Substitutions in a nanobody against an Adineta tetratricopeptide repeat protein

The target is a tetratricopeptide repeat protein from Adineta, possibly a single domain of it.

Target sequence: MGNYPKALSSHEKALEIRQQSLPPNHPNLAMSYNNIGLVYENMGNYSKARTFYEYAIQIGEQSLASNHPNLQNYRNNLEDVKNK

Starting nanobody, numbered sequentially along the chain: QVQLVESGGGLVQAGGSLRLSCAVSGRTSSIKQSGWFRQAPGKEREFVAGISWSNGKTYVADSAKGRFTISRDNAKNSVYLQMDSLKPEDTALYYCAASDTFAGRYIDREDAYDYWGQGTQVTVSS

Predicted structure:
Amino acid sequence: MGNYPKALSSHEKALEIRQQSLPPNHPNLAMSYNNIGLVYENMGNYSKARTFYEYAIQIGEQSLASNHPNLQNYRNNLEDVKNK
Amino acid sequence: QVQLVESGGGLVQAGGSLRLSCAVSGRTSSIKQSGWFRQAPGKEREFVAGISWSNGKTYVADSAKGRFTISRDNAKNSVYLQMDSLKPEDTALYYCAASDTFAGRYIDREDAYDYWGQGTQVTVSS
């Protein structure tokens, strides 16, 4: 297993920095939320993973085409943890 | 385990001020954010204010902007809500909340919080 608390801390810091410098619906913010979701999924915290994937989707729906590969990836990630 | 205990509620006249306190105890080293929510009778619970524990950035609901200020005392592991220019519509049960997760701009979402206090009543009379 990797060092998930350190990975989580790193992604949370990136989110803080990006929020200060990017518009609120910027696609990189969606990516940051998705990355946090992936860390929680790897830790087995599926409830938090689901919450953060939903945040990624909400931003992605405002800033990406409905068939954009990244948005589809976020939706697939959400679907994977909803059944667990 | 994290425990939150609110205090400072009470009866106050419109235009007055109150300061709510939230004592945070237990495994506090993992806390990344805290906030205040409120629930008036017959209404859904709503976000009032939140604060990042890493950089101190605050987030305040539109209904409270300019009137309420959230702050944190790192040494005491306490979170405060200073409420000024109170109105009868601020009457509610006020809850402190905290989380091991920083939710960014979604700090105003109930599902962003892991730990909840019992609430303290604020009543604003006209």

All structures and effects on binding described here are computational predictions rather than measurements.

What does R to Q at position 105, in the binder's CDR3, do to affinity for the target?

Result: It raises predicted affinity, and this variant replaces the starting design as the reference, the best design so far. R105 lies against target P24 and hydrogen bonds to its backbone, while its own backbone bonds to target Q19 and Y33. Glutamine preserves all this and adds a side-chain hydrogen bond to Q19. A shorter, neutral amide seems to suit this uncharged spot.

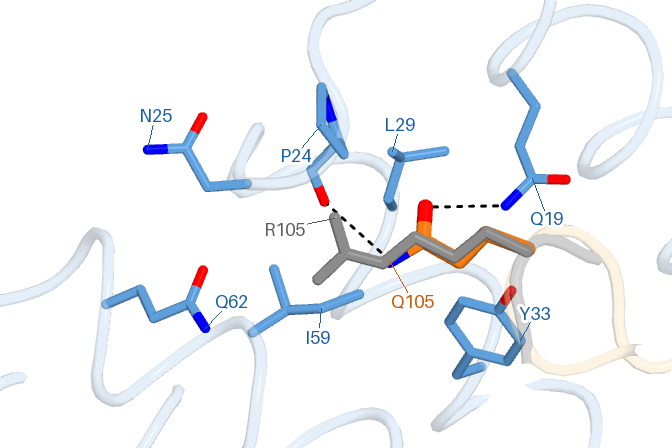
R to Q at position 105 near target Q19, P24 and Y33, with the old side chain gray, the new one orange and target residues blue. Only one of the repeated predictions is pictured each time, with dashes for its possible hydrogen bonds; the discussion ignores those that don't recur across predictions.

Would a variant with Y to L at position 106, in CDR3, be preferred over the reference?

Result: No, the reference is predicted to bind better. Y106 rests on target Y33, Y55 and I59. Leucine still meets the tyrosines but touches Q58 in place of I59, and binder Q105 loses its side-chain bond to Q19. A flat ring probably covers this helical surface better than a small branched chain.

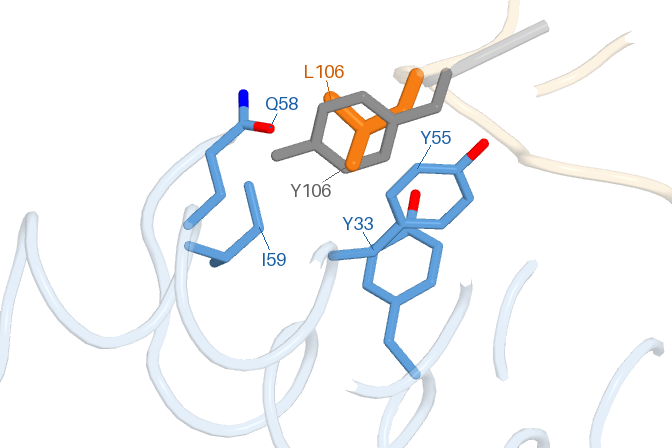
Y to L at position 106, with target Y33, Y55, Q58 and I59.

Does F to M at position 102, in CDR3, make the binder less effective?

Result: No, it is predicted to be more effective, and it becomes the reference. Both residues nestle against target E12, L15 and E16, and binder K32 now also packs against E12. A nonpolar chain may fit between L15 and the glutamate stems more easily than a rigid ring.

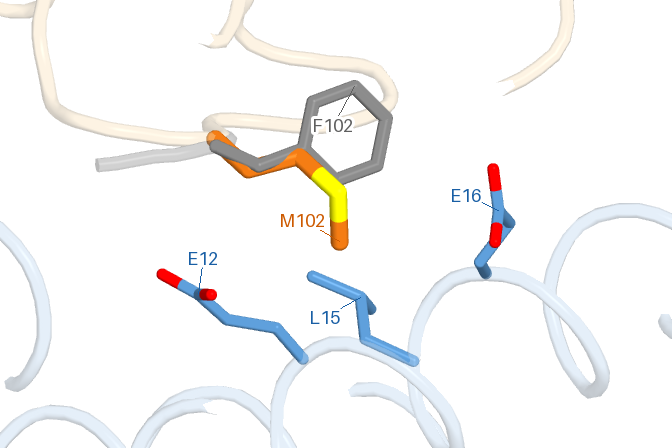
F to M at position 102, with target E12, L15 and E16.

How does D to L at position 100, in CDR3, affect affinity?

Result: Predicted affinity falls, so the reference stays. D100 only grazes target Y40 and K48. Leucine grazes just Y40, and binder K32 stops packing against E12. The substitution may give up a useful negative charge near K48 without burying the new hydrophobic group.

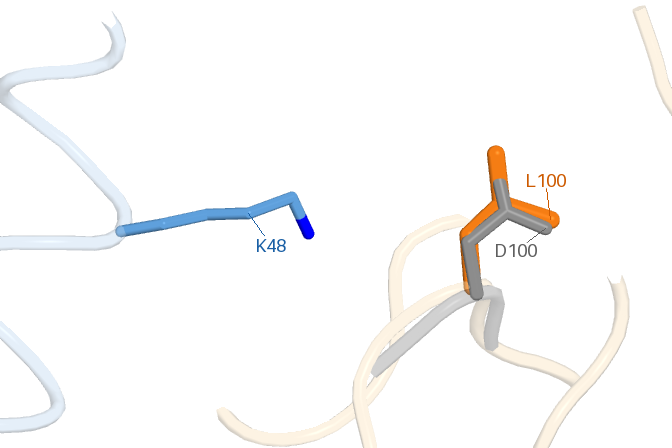
D to L at position 100, with target K48.

Would a variant combining S to F at position 54 in CDR2 with T to I at 101, Y to K at 106 and R to S at 109 in CDR3 be preferred?

Result: No, the reference is expected to bind better. F54 and I101 replace hydrogen bonds to target E16 and K48 with packing. K106 keeps the tyrosine's partners and bonds to target Q58, which S109 no longer does. The salt bridge to target K48 passes from binder D114 to D100, and binder Q105 loses its bond to Q19. Lost polar contacts may be the cost, but no substitution can be singled out.

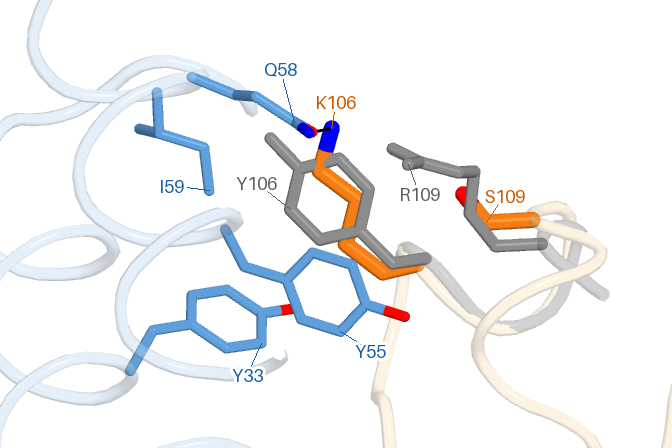
Y to K at position 106 and R to S at 109, with target Y33, Y55, Q58 and I59.

Do K to R at position 32 in CDR1, Y to N at 59 in CDR2, and T to K at 101 and A to T at 112 in CDR3 together make the binder less effective?

Result: Yes, much less effective in the prediction, and the variant is not kept. In the reference, K32 forms a salt bridge with target E12, and T101 bonds to target K48 and touches F52. Binder Y59 and A112 only skim the target. The variant cannot be placed reliably, so its contacts are unknown. A lysine at 101 could repel K48, though that is only one possible cause.

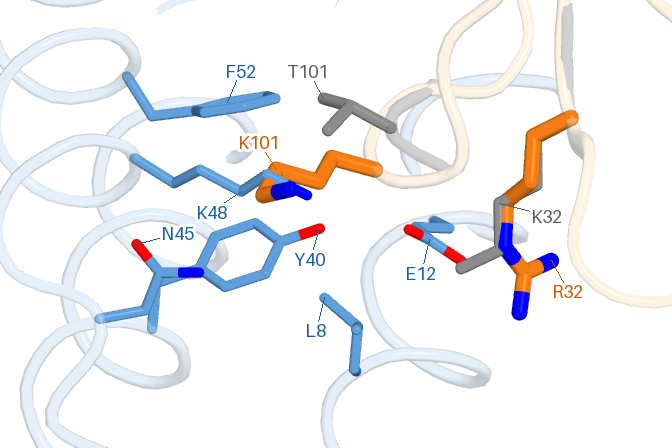
T to K at position 101 and K to R at 32, overlaid on the reference pose, with target E12, Y40, K48 and F52.

What does M to R at position 102 do to affinity?

Result: Predicted affinity drops sharply, and methionine stays. No dependable bound arrangement emerges. With target E12 and E16 nearby, a positive charge might look attractive, but M102 also lies against L15. The site appears to need nonpolar packing that a large, charged group cannot supply.

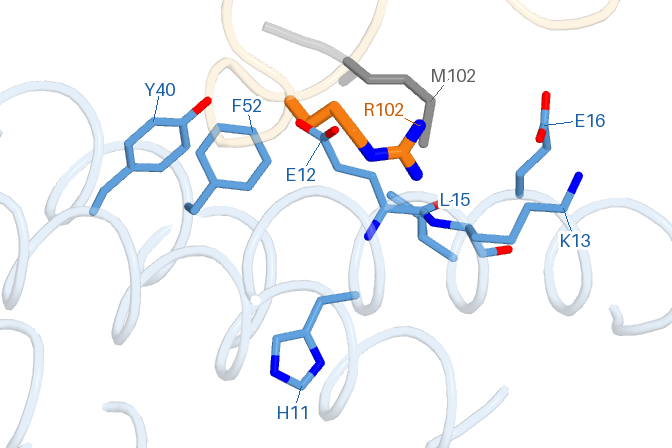
M to R at position 102, overlaid on the reference pose, with target E12, L15 and E16.

Would a variant with Y to F at position 106 be preferred over the reference?

Result: Yes, it is predicted to bind better and becomes the reference. Phenylalanine retains the contacts with target Y33, Y55 and I59 and also packs against Q58. The tyrosine hydroxyl has no hydrogen bond to the target, so removing it may let the ring settle more closely. Together with the leucine result, this suggests that the ring is what matters.

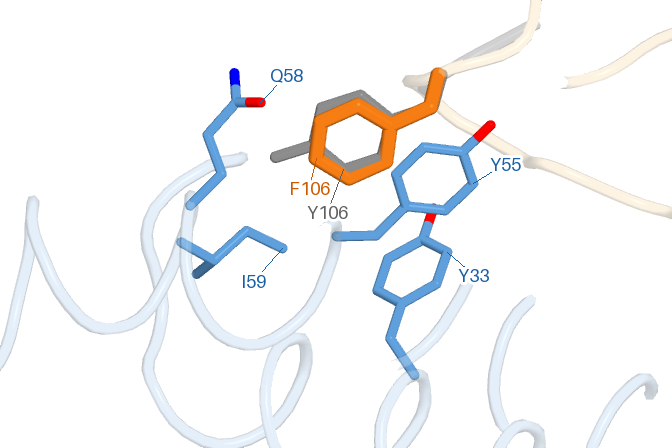
Y to F at position 106, with target Y33, Y55, Q58 and I59.

Does S to D at position 54 make the binder less effective?

Result: Yes, it is predicted to be less effective, and serine stays. S54 hydrogen bonds to target E16, whereas aspartate puts a negative charge beside that glutamate. Binder N55 picks up a bond to E16, but this apparently fails to offset the likely repulsion and the loss of binder K32's packing against E12.

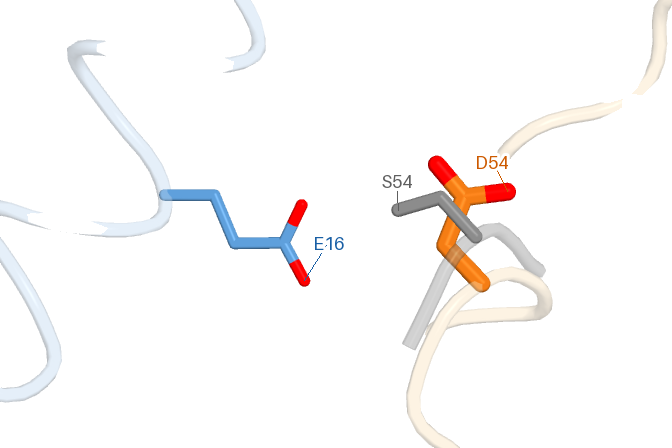
S to D at position 54, with target E16.

What happens to affinity with K to A at position 32, S to T at 52 in CDR2, S to N at 54 and D to G at 100?

Result: It is predicted to fall steeply, so the reference stands. A32 loses the salt bridge to target E12, and binder M102 comes away from E12 and L15. N54 still bonds to target E16, while T52 and G100 offer little contact. Binder T101 gains contacts with target E12 and Y40, and binder D111 with T51, suggesting a shifted interface. The missing salt bridge is a plausible cause, but this variant does not isolate it.

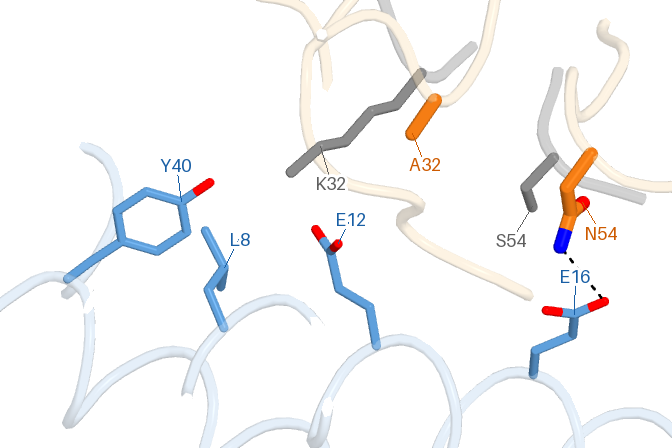
K to A at position 32 and S to N at 54, with target E12, E16 and Y40.

Would a variant with K to H at position 32 be preferred over the reference?

Result: No, the reference is predicted to bind far better. Lysine both packs against target E12 and pairs with its charge. Histidine, shorter and mostly neutral, hardly reaches it. As the only substitution here, it gives direct support for the importance of K32.

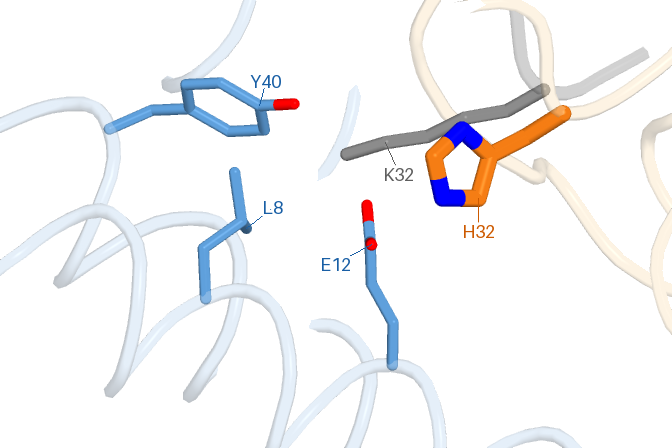
K to H at position 32, with target L8, E12 and Y40.

Does K to T at position 57, in CDR2, make the binder less effective?

Result: No, the two are predicted to be about equally effective, and the reference is retained. Neither residue makes lasting contact with the target, which probably explains the tolerance.

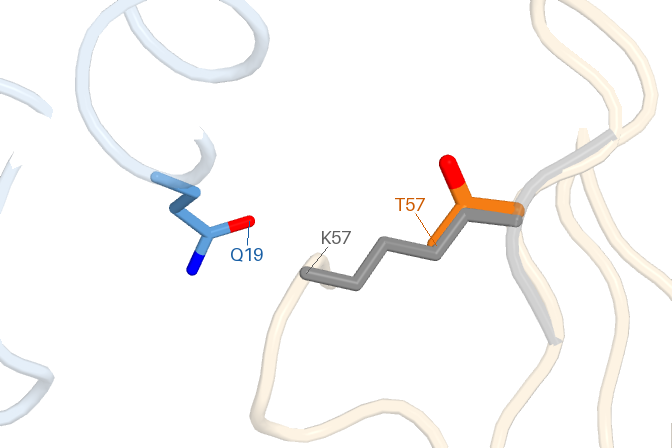
K to T at position 57, with target Q19.

How does affinity respond to G to R at position 104, Q to R at 105, R to S at 109 and D to G at 111, all in CDR3?

Result: It drops greatly in the prediction, and none of these is kept. In the reference, G104 sits lightly by target Q19 and Y33, Q105 bonds to both, R109 bonds to target Q58, and D111 to target Y55. The variant has no trustworthy placement. Arginine at 104 might crowd the loop, and the starting design does accommodate R105, but the cause remains unresolved.

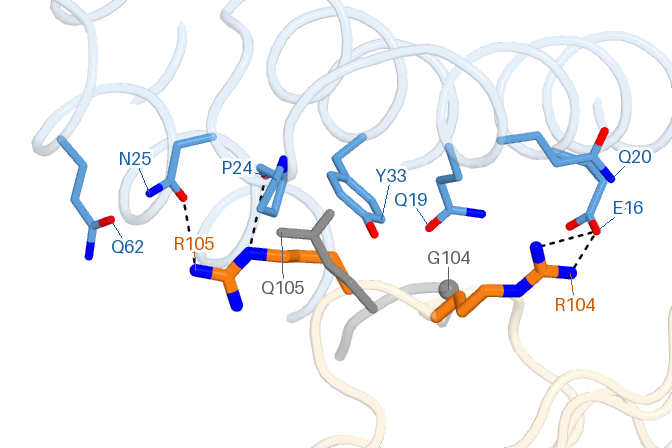
Q to R at position 105 and G to R at 104, with target E16, Q19, P24 and Y33.

Would a variant with D to M at position 100 be preferred over the reference?

Result: No, the reference is expected to bind better. Like leucine, methionine brushes target Y40 and loses the aspartate's light contact with K48. These contacts explain little alone, but both results fit a preference for negative charge near K48.

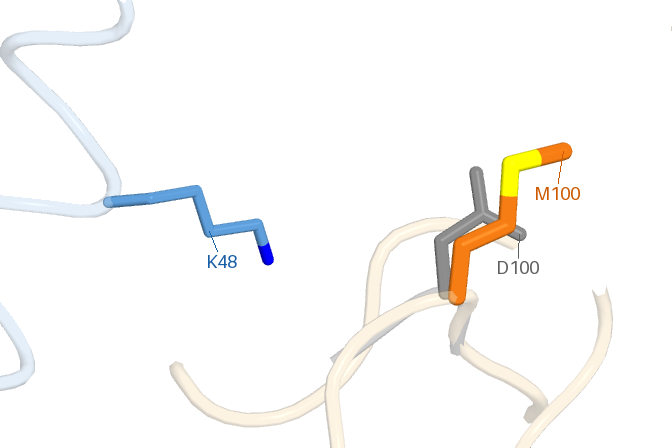
D to M at position 100, with target K48.

Do S to G at position 99, T to S at 101, M to L at 102 and D to E at 111, all in CDR3, make the binder less effective?

Result: No, the variant is predicted to be more effective and becomes the reference. S101 keeps the hydrogen bond to target K48 and fits against Y40, K48 and F52. L102 keeps methionine's partners, and position 99 remains out of steady contact. E111 gives up a bond to target Y55 but no longer presses a negative charge close to target E54. Binder D100 gains a salt bridge with K48, although K32 loses its packing against E12. Better charge pairing may help, but the credit belongs to the group.

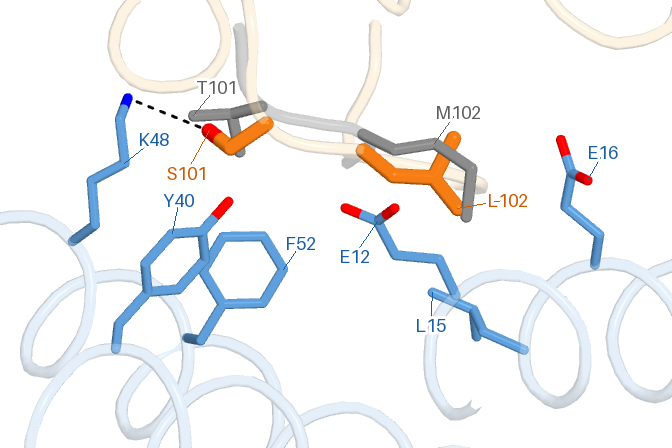
M to L at position 102 and T to S at 101, with target E12, L15, E16, Y40, K48 and F52.

What does S to Y at position 52 do to affinity?

Result: It reduces predicted affinity, so serine stays. S52 just touches target E16, and tyrosine finds no stable partner, though binder Q105 gains contact with target I59. The contacts do not explain the decline.

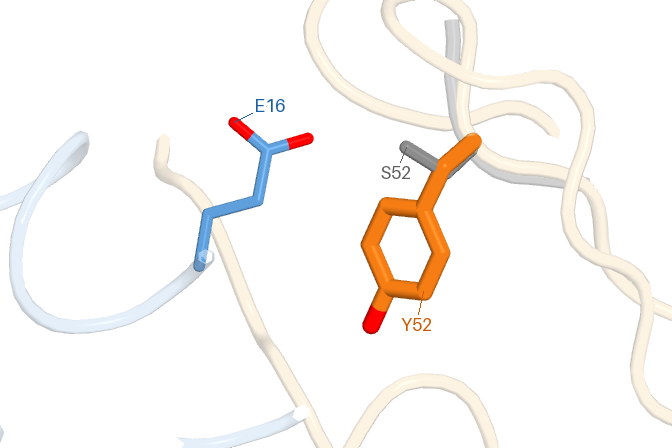
S to Y at position 52, with target E16.

Would a variant with Q to Y at position 105 be preferred over the reference?

Result: No, the reference is predicted to bind much better. Tyrosine keeps the backbone bond to target Y33 and packs against Q19, P24 and L29. However, it bonds to Q19's backbone in place of glutamine's bond to that residue, and loses the bond to P24's backbone. Both glutamine and arginine make that P24 bond, and extra packing seems a poor replacement.

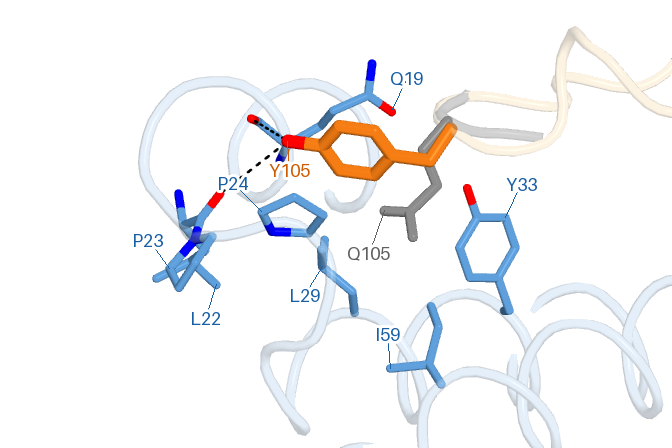
Q to Y at position 105, with target Q19, P24, L29 and Y33.

The best design overall carries S to G at position 99, T to S at 101, F to L at 102, R to Q at 105, Y to F at 106 and D to E at 111. It has a confidently modelled interface and is predicted to bind far better than the starting nanobody.

Final sequence: QVQLVESGGGLVQAGGSLRLSCAVSGRTSSIKQSGWFRQAPGKEREFVAGISWSNGKTYVADSAKGRFTISRDNAKNSVYLQMDSLKPEDTALYYCAAGDSLAGQFIDREEAYDYWGQGTQVTVSS

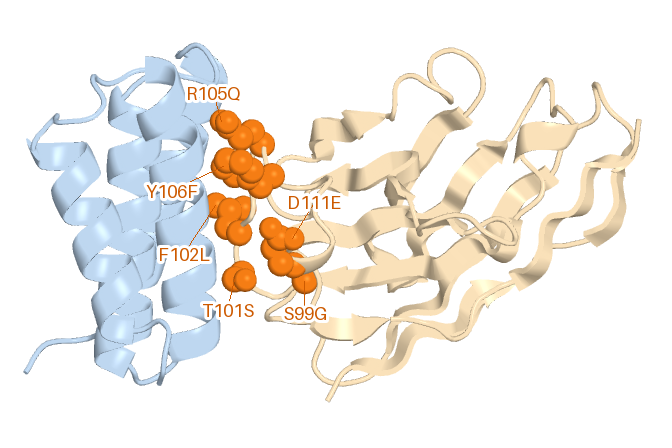
The final complex, with the target pale blue, the binder pale orange and side chains that differ from the start shown as orange spheres.

The predictions favor an interface carried mainly by CDR3. They prefer nonpolar methionine or leucine at binder position 102 against target L15 and its neighboring glutamates, glutamine at 105 for hydrogen bonds to target Q19 and the P24 backbone, and phenylalanine at 106 across target Y33, Y55, Q58 and I59. The backbones of binder 103 and 105 hold target Y33, and binder R109 bonds to Q58.

Around this core, they favor binder K32 opposite target E12 and a small hydrogen bond donor at 54 opposite E16. Target K48 is best met by a small hydroxyl residue at binder 101 and aspartates at 100 and 114. The substitutions they disfavor are histidine at 32, tyrosine at 52 or 105, negative charge at 54, hydrophobic residues at 100, arginine at 102 and leucine at 106.